Scientist: We start with a 72-residue minibinder against an R3H domain-containing protein from Actinomycetes.

Target: MTDAETTERDANDEPVEDQAPDEEPTADADLEERLVAEGEIAGDYLEELLDLLDFDGDIDLDVEGNRAVVSIDGSDDLNKLVGRKGEVLDALQELTRLAVHQKTGVRSRLMLDIASWRRRRREELATLGDKVARRVLETGEREELAPMTPFERKIVHDAVAEVPGVHSESEGVEPSRRVVVLLD

Starting binder: QRGRLRDLMRFLARQLQEILRQLRAVREAEDGDEDGEERRRRKEELVEAMLRLFRAMAEIIRIKRRREAESQ

Modelled complex:
């Protein structure tokens, strides 16, 4: 026996089948669509900038969490767009966010990385945190790290937290504030 | 005040747009009337001006971050 009459169950409820078959966007789908659009606008802006500067770079667009992520890698000329301690990169990120805002009407939280500078810095800090944490665990002697930004200190704190038996604190005031690693 | 730093950033962004417009004009003139040495010199001057603008914007960002840290 087939359940043909039960299959008919929704023939009456399917008056909505005359409607477009498209699913309505959910809040998460709307967000992802907006973030993809942000990345495309940012990519177009940055590609024209690179072309005008005659800098060779390849632009990669991605969405991570609730942010569009734009990455540029290529020739050494790109280091001019990073600057000392990433200061130029920070400015260019703000400019790119403004360009996106102008086109979409919505403030952007996009992240821009160039020459993998932000990624390499994060990896260096995580490695440093792990190494210092393990050294403190073995020696029992507290260690102070060089001053760094709040974002950078968070990366170190997170790395130290992965090592049982030690912990870390921030000491000092900006711009001298630094991570200190201590035995539990 | 945060609003004034935002206005200054927008002003600098507009200055950047003008530099980009001039760079586009230099690019389009490459097939035109001017010799290549003059175009190259103008391009280099515009690129240097842009890099100076980036550094100015970076300084504003540092000031904004310092003020936010001091308010906490």
């Amino acid at each position: 026996m087939t359940d043909a009459e039960t299959t008919e169950r929704d023939a009456n409820d399917e008056p909505v089948e005359d409607q477009a078959p498209d699913e309505e966007p959910t809040a998460d789908a709307d967000l992802e669509e907006r973030l993809v659009a942000e990345g495309e606008i940012a990519g177009d802006y940055l590609e024209e900038l690179l072309d005008l500067l005659d800098f060779d770079g390849d632009i990669d667009l991605d969405v991570e969490g609730n942010r569009a992520v734009v990455s540029i890698d290529g020739s050494d000329d790109l280091n001019k767009l990073v600057g000392r301690k990433g200061e130029v990169l920070d400015a260019l990120q703000e400019l790119t966010r403004l360009a996106v805002h102008q086109k979409t009407g919505v403030r952007s939280r996009l992240m821009l990385d160039i020459a993998s500078w932000r990624r390499r810095r994060r990896e260096e800090l995580a490695t440093l945190g792990d190494k210092v944490a393990r050294r403190v665990l073995e020696t029992g002697e507290r260690e102070e790290l060089a001053p760094m930004t709040p974002f950078e200190r968070k990366i170190v704190h997170d790395a130290v937290a992965e090592v049982p038996g030690v912990h870390s604190e921030s000491e000092g005031v900006e711009p001298s504030r630094r991570v200190v690693v201590l035995l539990d | 005040q945060r609003g004034r730093l935002r206005d200054l950033m927008r002003f600098l962004a507009r200055q950047l747009q003008e530099i980009l417009r001039q760079l586009r004009a230099v690019r389009e003139a490459e097939d035109g009337d001017e010799d290549g040495e003059e175009r190259r010199r103008r391009k280099e001057e515009l690129v240097e001006a842009m890099l100076r603008l980036f550094r100015a914007m970076a300084e504003i960002i540092r000031i904004k971050r310092r003020r936010e840290a001091e308010s906490q």

How does it sit?

Colleague: Two binder helices lay Leu16, Leu23, Val47, Met50, Phe54 and Met57 against a greasy target surface formed by Leu49, Leu52, Leu53, Val88, Leu92 and Leu95. Around it, binder Arg24, Arg27, Lys43, Arg62 and Arg65 pair with target Glu48, Asp51, Asp54, Glu87 and Asp90, respectively. These structures and all the binding effects are model predictions, so experiments might show otherwise.

Scientist: The first trial changes arginine 6 to asparagine, arginine 27 to lysine and phenylalanine 54 to isoleucine. Arg6 has no steady contact, Arg27 grips target Asp51, and Phe54 rests on target Val88, Leu92 and Leu95.

Colleague: The set is predicted to be neutral, so the baseline stays. Ile54 reaches only Leu92. Lys27 keeps a hydrogen bond to Asp51's backbone and pairs with target Asp54. Gains and losses may cancel.

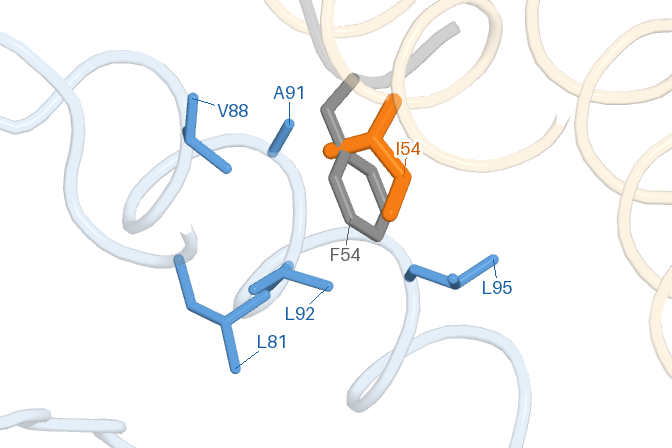
Phenylalanine 54 to isoleucine near target Val88, Leu92 and Leu95, with the old side chain gray, the new one orange and target residues blue. Dashes in these pictures mark polar contacts in a single prediction; the discussion ignores those that don't recur across predictions.

Scientist: What about isoleucine 61 to histidine? Ile61 lies against target Asp90 and Ala91.

Colleague: Predicted affinity is lower, and no reliable placement emerges. A flat, polar ring may fit poorly where a branched hydrocarbon sat.

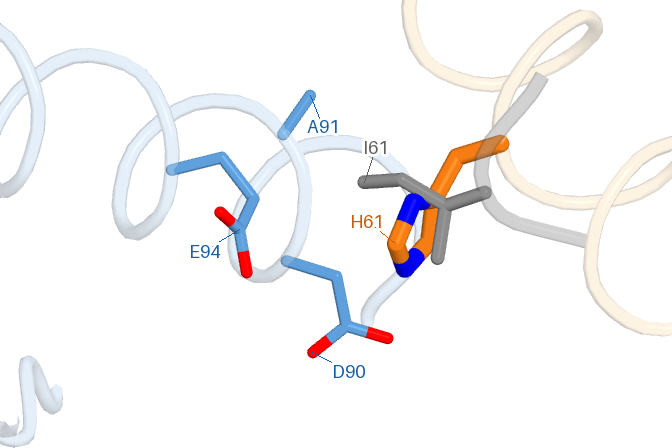
Isoleucine 61 to histidine beside target Asp90, Ala91 and Glu94.

Scientist: And isoleucine 61 to arginine, next to that same aspartate?

Colleague: It is less likely to bind, by the model, and its pose is uncertain. Despite the nearby acid, the spot seems to need close packing more than positive charge.

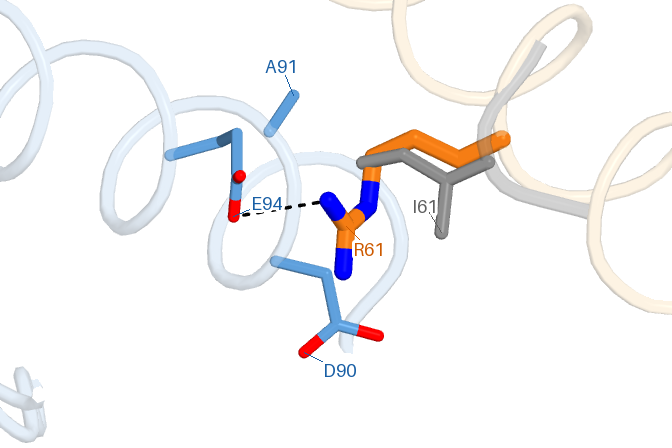
Isoleucine 61 to arginine beside target Asp90, Ala91 and Glu94.

Scientist: Next come arginine 24 to glutamate and alanine 58 to leucine. Arg24 pairs with target Glu48 and touches Leu52, while Ala58 sits against target Glu87.

Colleague: The pair is predicted to bind worse, with no dependable pose. Glu24 could repel Glu48, or Leu58 could crowd the target, but their effects can't be separated.

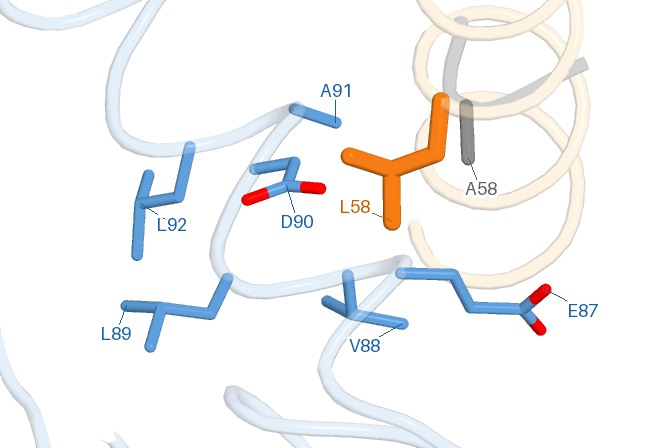
Alanine 58 to leucine, overlaid on the earlier design's pose, near target Glu87, Val88 and Ala91.

Scientist: How about leucine 51 to phenylalanine, arginine 55 to proline and glutamate 70 to alanine? Leu51 grazes target Lys80, Arg55 grazes Glu87, and Glu70 has no lasting contact.

Colleague: Predicted affinity is much higher, and this becomes the baseline. Phe51 nestles against target Lys80 and Leu81, while Pro55 and Ala70 make no steady contact. The larger ring plausibly fills unused space, though no change is tested alone, and proline usually strains a helix.

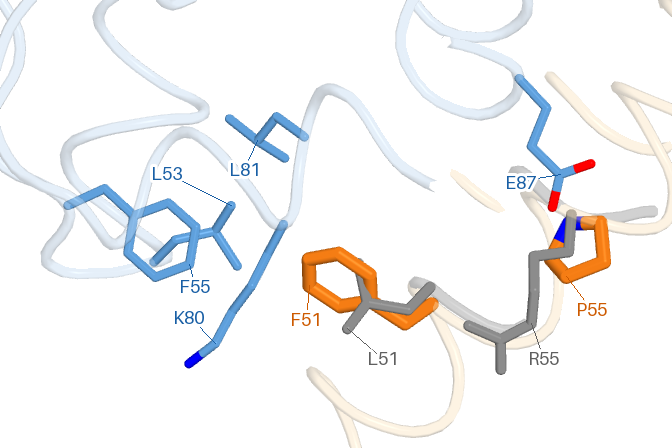
Leucine 51 to phenylalanine and arginine 55 to proline, with target Leu53, Phe55, Lys80, Leu81 and Glu87.

Scientist: Then glutamine 17 to phenylalanine? Gln17 only brushes target Gln102.

Colleague: Predicted binding is about the same, so Gln17 stays. The ring meets target Tyr45, Leu95, Leu98 and Ala99, but binder Met57 loses Leu95. It may be trading old packing for new.

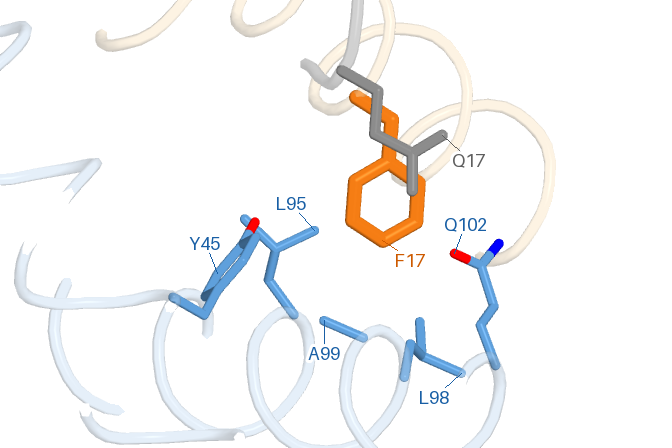
Glutamine 17 to phenylalanine among target Tyr45, Leu95, Leu98, Ala99 and Gln102.

Scientist: What does leucine 20 to isoleucine do? Leu20 leans on target Leu52.

Colleague: That is predicted to be beneficial, and it joins the baseline. Ile20 rests on target Leu49 instead. Binder Met57 gains contact with Glu94, while Arg24 and Arg27 lose some packing. Branching nearer the backbone may seat the helix better on the leucine patch.

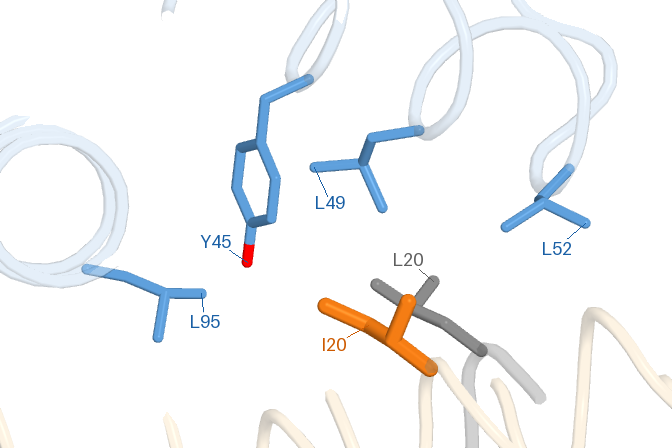
Leucine 20 to isoleucine near target Tyr45, Leu49, Leu52 and Leu95.

Scientist: Now arginine 27 to leucine. Arg27 hydrogen-bonds to the backbone of target Asp51 and lies against Leu52.

Colleague: The variant is predicted to bind far more weakly. Leu27 still touches Leu52, but its side chain cannot hydrogen-bond, and binder Lys43 loses its salt bridge to target Asp54. Since lysine keeps the backbone bond, this edge probably wants a long, positive donor.

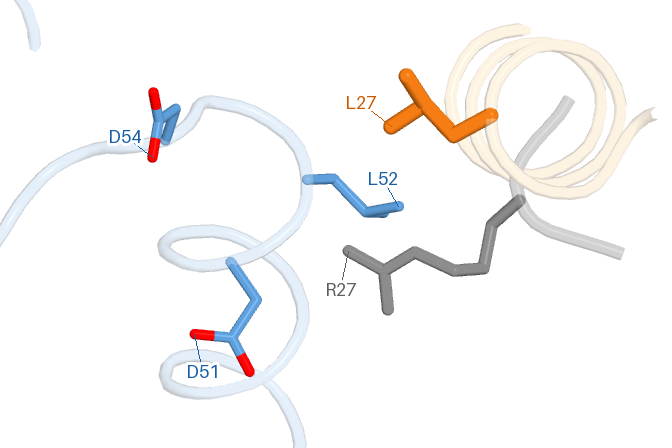
Arginine 27 to leucine near target Asp51, Leu52 and Asp54.

Scientist: And isoleucine 61 to serine? In this baseline, Ile61 rests on target Asp90.

Colleague: It is predicted to be strongly deleterious. Ser61 hardly reaches target Glu94, and binder Met57 loses its contact there. Serine is probably too small and polar to replace isoleucine's packing.

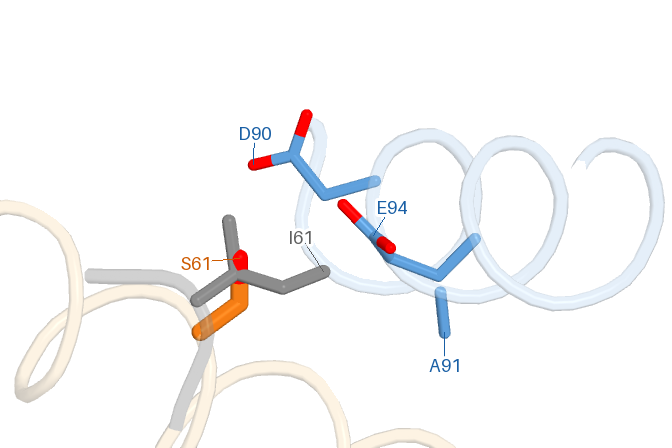
Isoleucine 61 to serine beside target Asp90, Ala91 and Glu94.

Scientist: Suppose we combine methionine 50 to glutamate with isoleucine 61 to glutamate. They touch target Leu49 and Asp90, respectively.

Colleague: That design is much less likely to bind, by the model, and has no trustworthy pose. One new acid would face a leucine and the other an aspartate, so either could be costly.

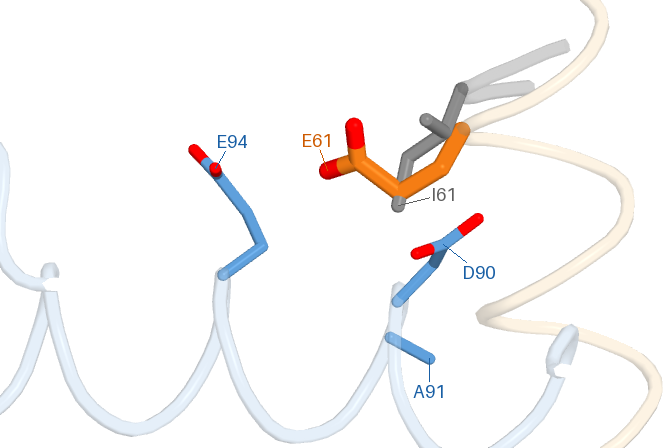
Isoleucine 61 to glutamate, overlaid on the earlier design's pose, beside target Asp90, Ala91 and Glu94.

Scientist: What about arginine 24 to phenylalanine, phenylalanine 54 to valine and proline 55 to isoleucine? Arg24 pairs with target Glu48, Phe54 covers Val88 and Leu92, and Pro55 skims Glu87.

Colleague: Predicted affinity is far lower, and the placement is unresolved. Valine might leave a hollow in the greasy core, but this trial cannot single out a cause.

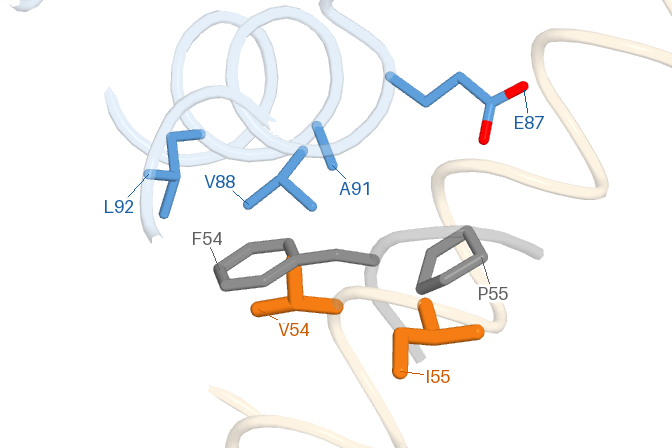
Phenylalanine 54 to valine and proline 55 to isoleucine near target Glu87, Val88, Ala91 and Leu92.

Scientist: Take arginine 24 to valine alone, at that salt bridge with target Glu48.

Colleague: The change is predicted to be neutral, and the baseline keeps arginine. Val24 touches target Leu52, which may make up for the lost charge pair.

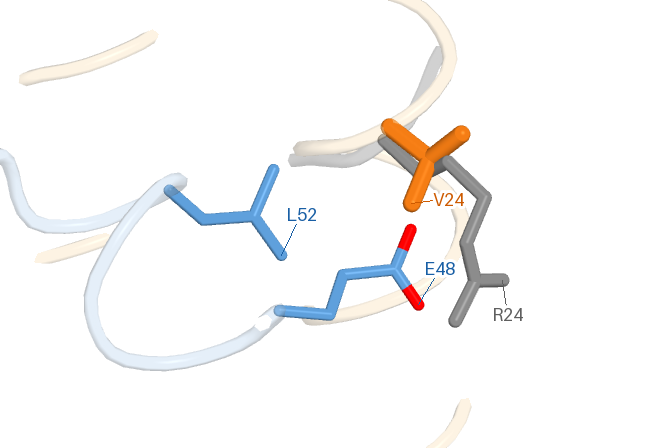
Arginine 24 to valine near target Glu48 and Leu52.

Scientist: And arginine 24 to phenylalanine alone, from the same salt bridge?

Colleague: It is predicted to bind much worse. Phe24 lies on target Glu48 and Leu52. Binder Ile20 loses Leu49, and Lys43 swaps its salt bridge with target Asp54 for a hydrogen bond to Leu52's backbone. Since valine is tolerated, the rigid bulk probably disturbs neighboring contacts. This change could also account for the earlier triple's outcome.

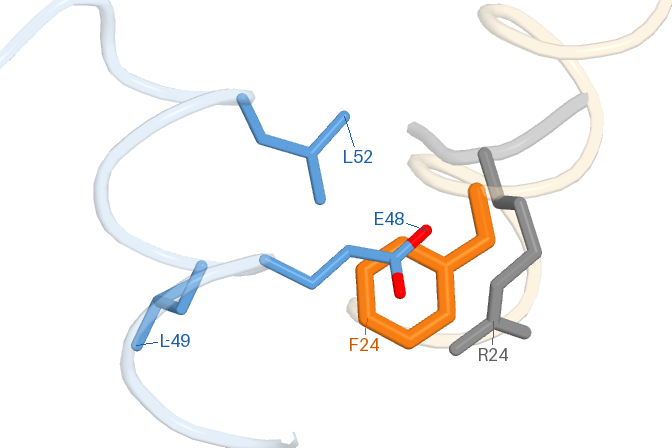
Arginine 24 to phenylalanine near target Glu48, Leu49 and Leu52.

Scientist: What happens with glutamine 17 to arginine? Gln17 now hydrogen-bonds to target Gln102.

Colleague: The model predicts weaker binding. Arg17 only grazes Gln102, and binder Met57 loses Glu94. Phenylalanine is tolerated here, so a charge beside hydrophobic target residues may matter more than the missing bond.

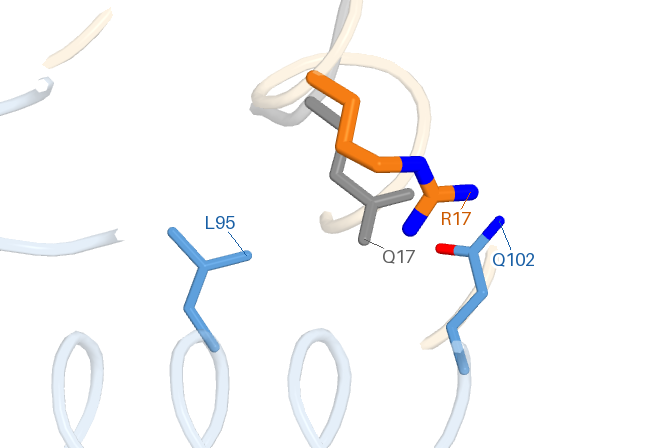
Glutamine 17 to arginine near target Leu95 and Gln102.

Scientist: Consider phenylalanine 54 to methionine, alanine 58 to isoleucine and isoleucine 61 to leucine. Phe54 contacts target Val88 and Leu92, Ala58 meets Glu87, and Ile61 meets Asp90.

Colleague: Together they are predicted to be highly deleterious, with no clear pose. All remain hydrophobic, so shape is the likely problem. Crowding at 58 is one unproven possibility.

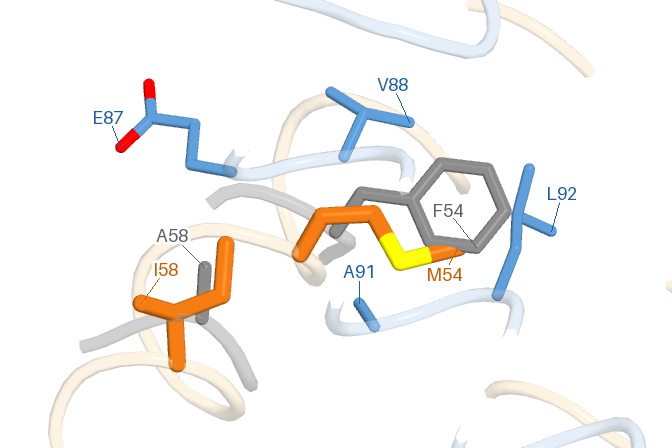
Phenylalanine 54 to methionine and alanine 58 to isoleucine near target Glu87, Val88, Ala91 and Leu92.

Scientist: And alanine 58 to glycine with arginine 62 to glutamine? Ala58 touches target Glu87, and Arg62 forms a salt bridge with it.

Colleague: This pair is predicted to bind far more tightly and becomes the baseline. Gln62 hydrogen-bonds to target Asp90 and the backbone of Lys85 while resting on Glu87. Gly58 just brushes Glu87 and Ala91. Binder Phe51 gains target Leu53 and Phe55, and Phe54 gains Leu95, although Gln17 loses its hydrogen bond and Met50 leaves Leu49. Smaller side chains may let the helix settle closer, but the credit belongs to the pair.

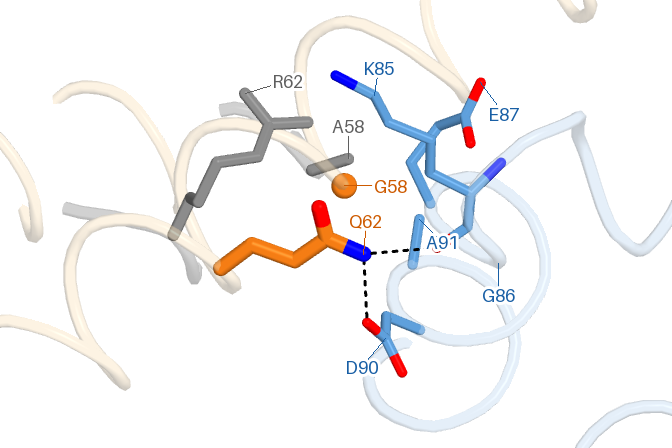
Arginine 62 to glutamine and alanine 58 to glycine near target Lys85, Gly86, Glu87, Asp90 and Ala91.

Scientist: Which design is best overall?

Colleague: That one, which carries Ile20, Phe51, Pro55, Gly58, Gln62 and Ala70. Its predicted affinity is far higher than the start's, and its modelled interface is confident.

Final binder: QRGRLRDLMRFLARQLQEIIRQLRAVREAEDGDEDGEERRRRKEELVEAMFRLFPAMGEIIQIKRRREAASQ

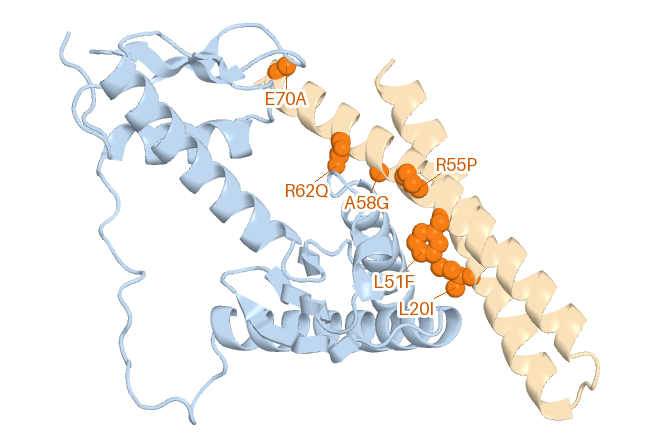
The whole final complex, with the target pale blue, the binder pale orange and side chains that differ from the start as orange spheres.

Scientist: So what does this target want from a binder?

Colleague: The predictions favor a closely fitted hydrophobic core, with binder Leu16, Ile20, Leu23, Val47, Met50, Phe51 and Phe54 covering the target's leucine-rich surface, and isoleucine at 61. At the acidic rim, they favor a positive hydrogen-bond donor at 27, and the best design keeps the salt bridges from Lys43 and Arg65. Near target Lys85 to Asp90, they favor a tiny residue at 58 together with glutamine at 62. The support for Phe51, Gly58 and Gln62 comes only from combined changes.

They argue against phenylalanine at 24, leucine at 27, arginine at 17, and polar or charged residues at 61. Bulk at 58 and acids at 24 or 50 also look risky, though those appear only alongside other changes.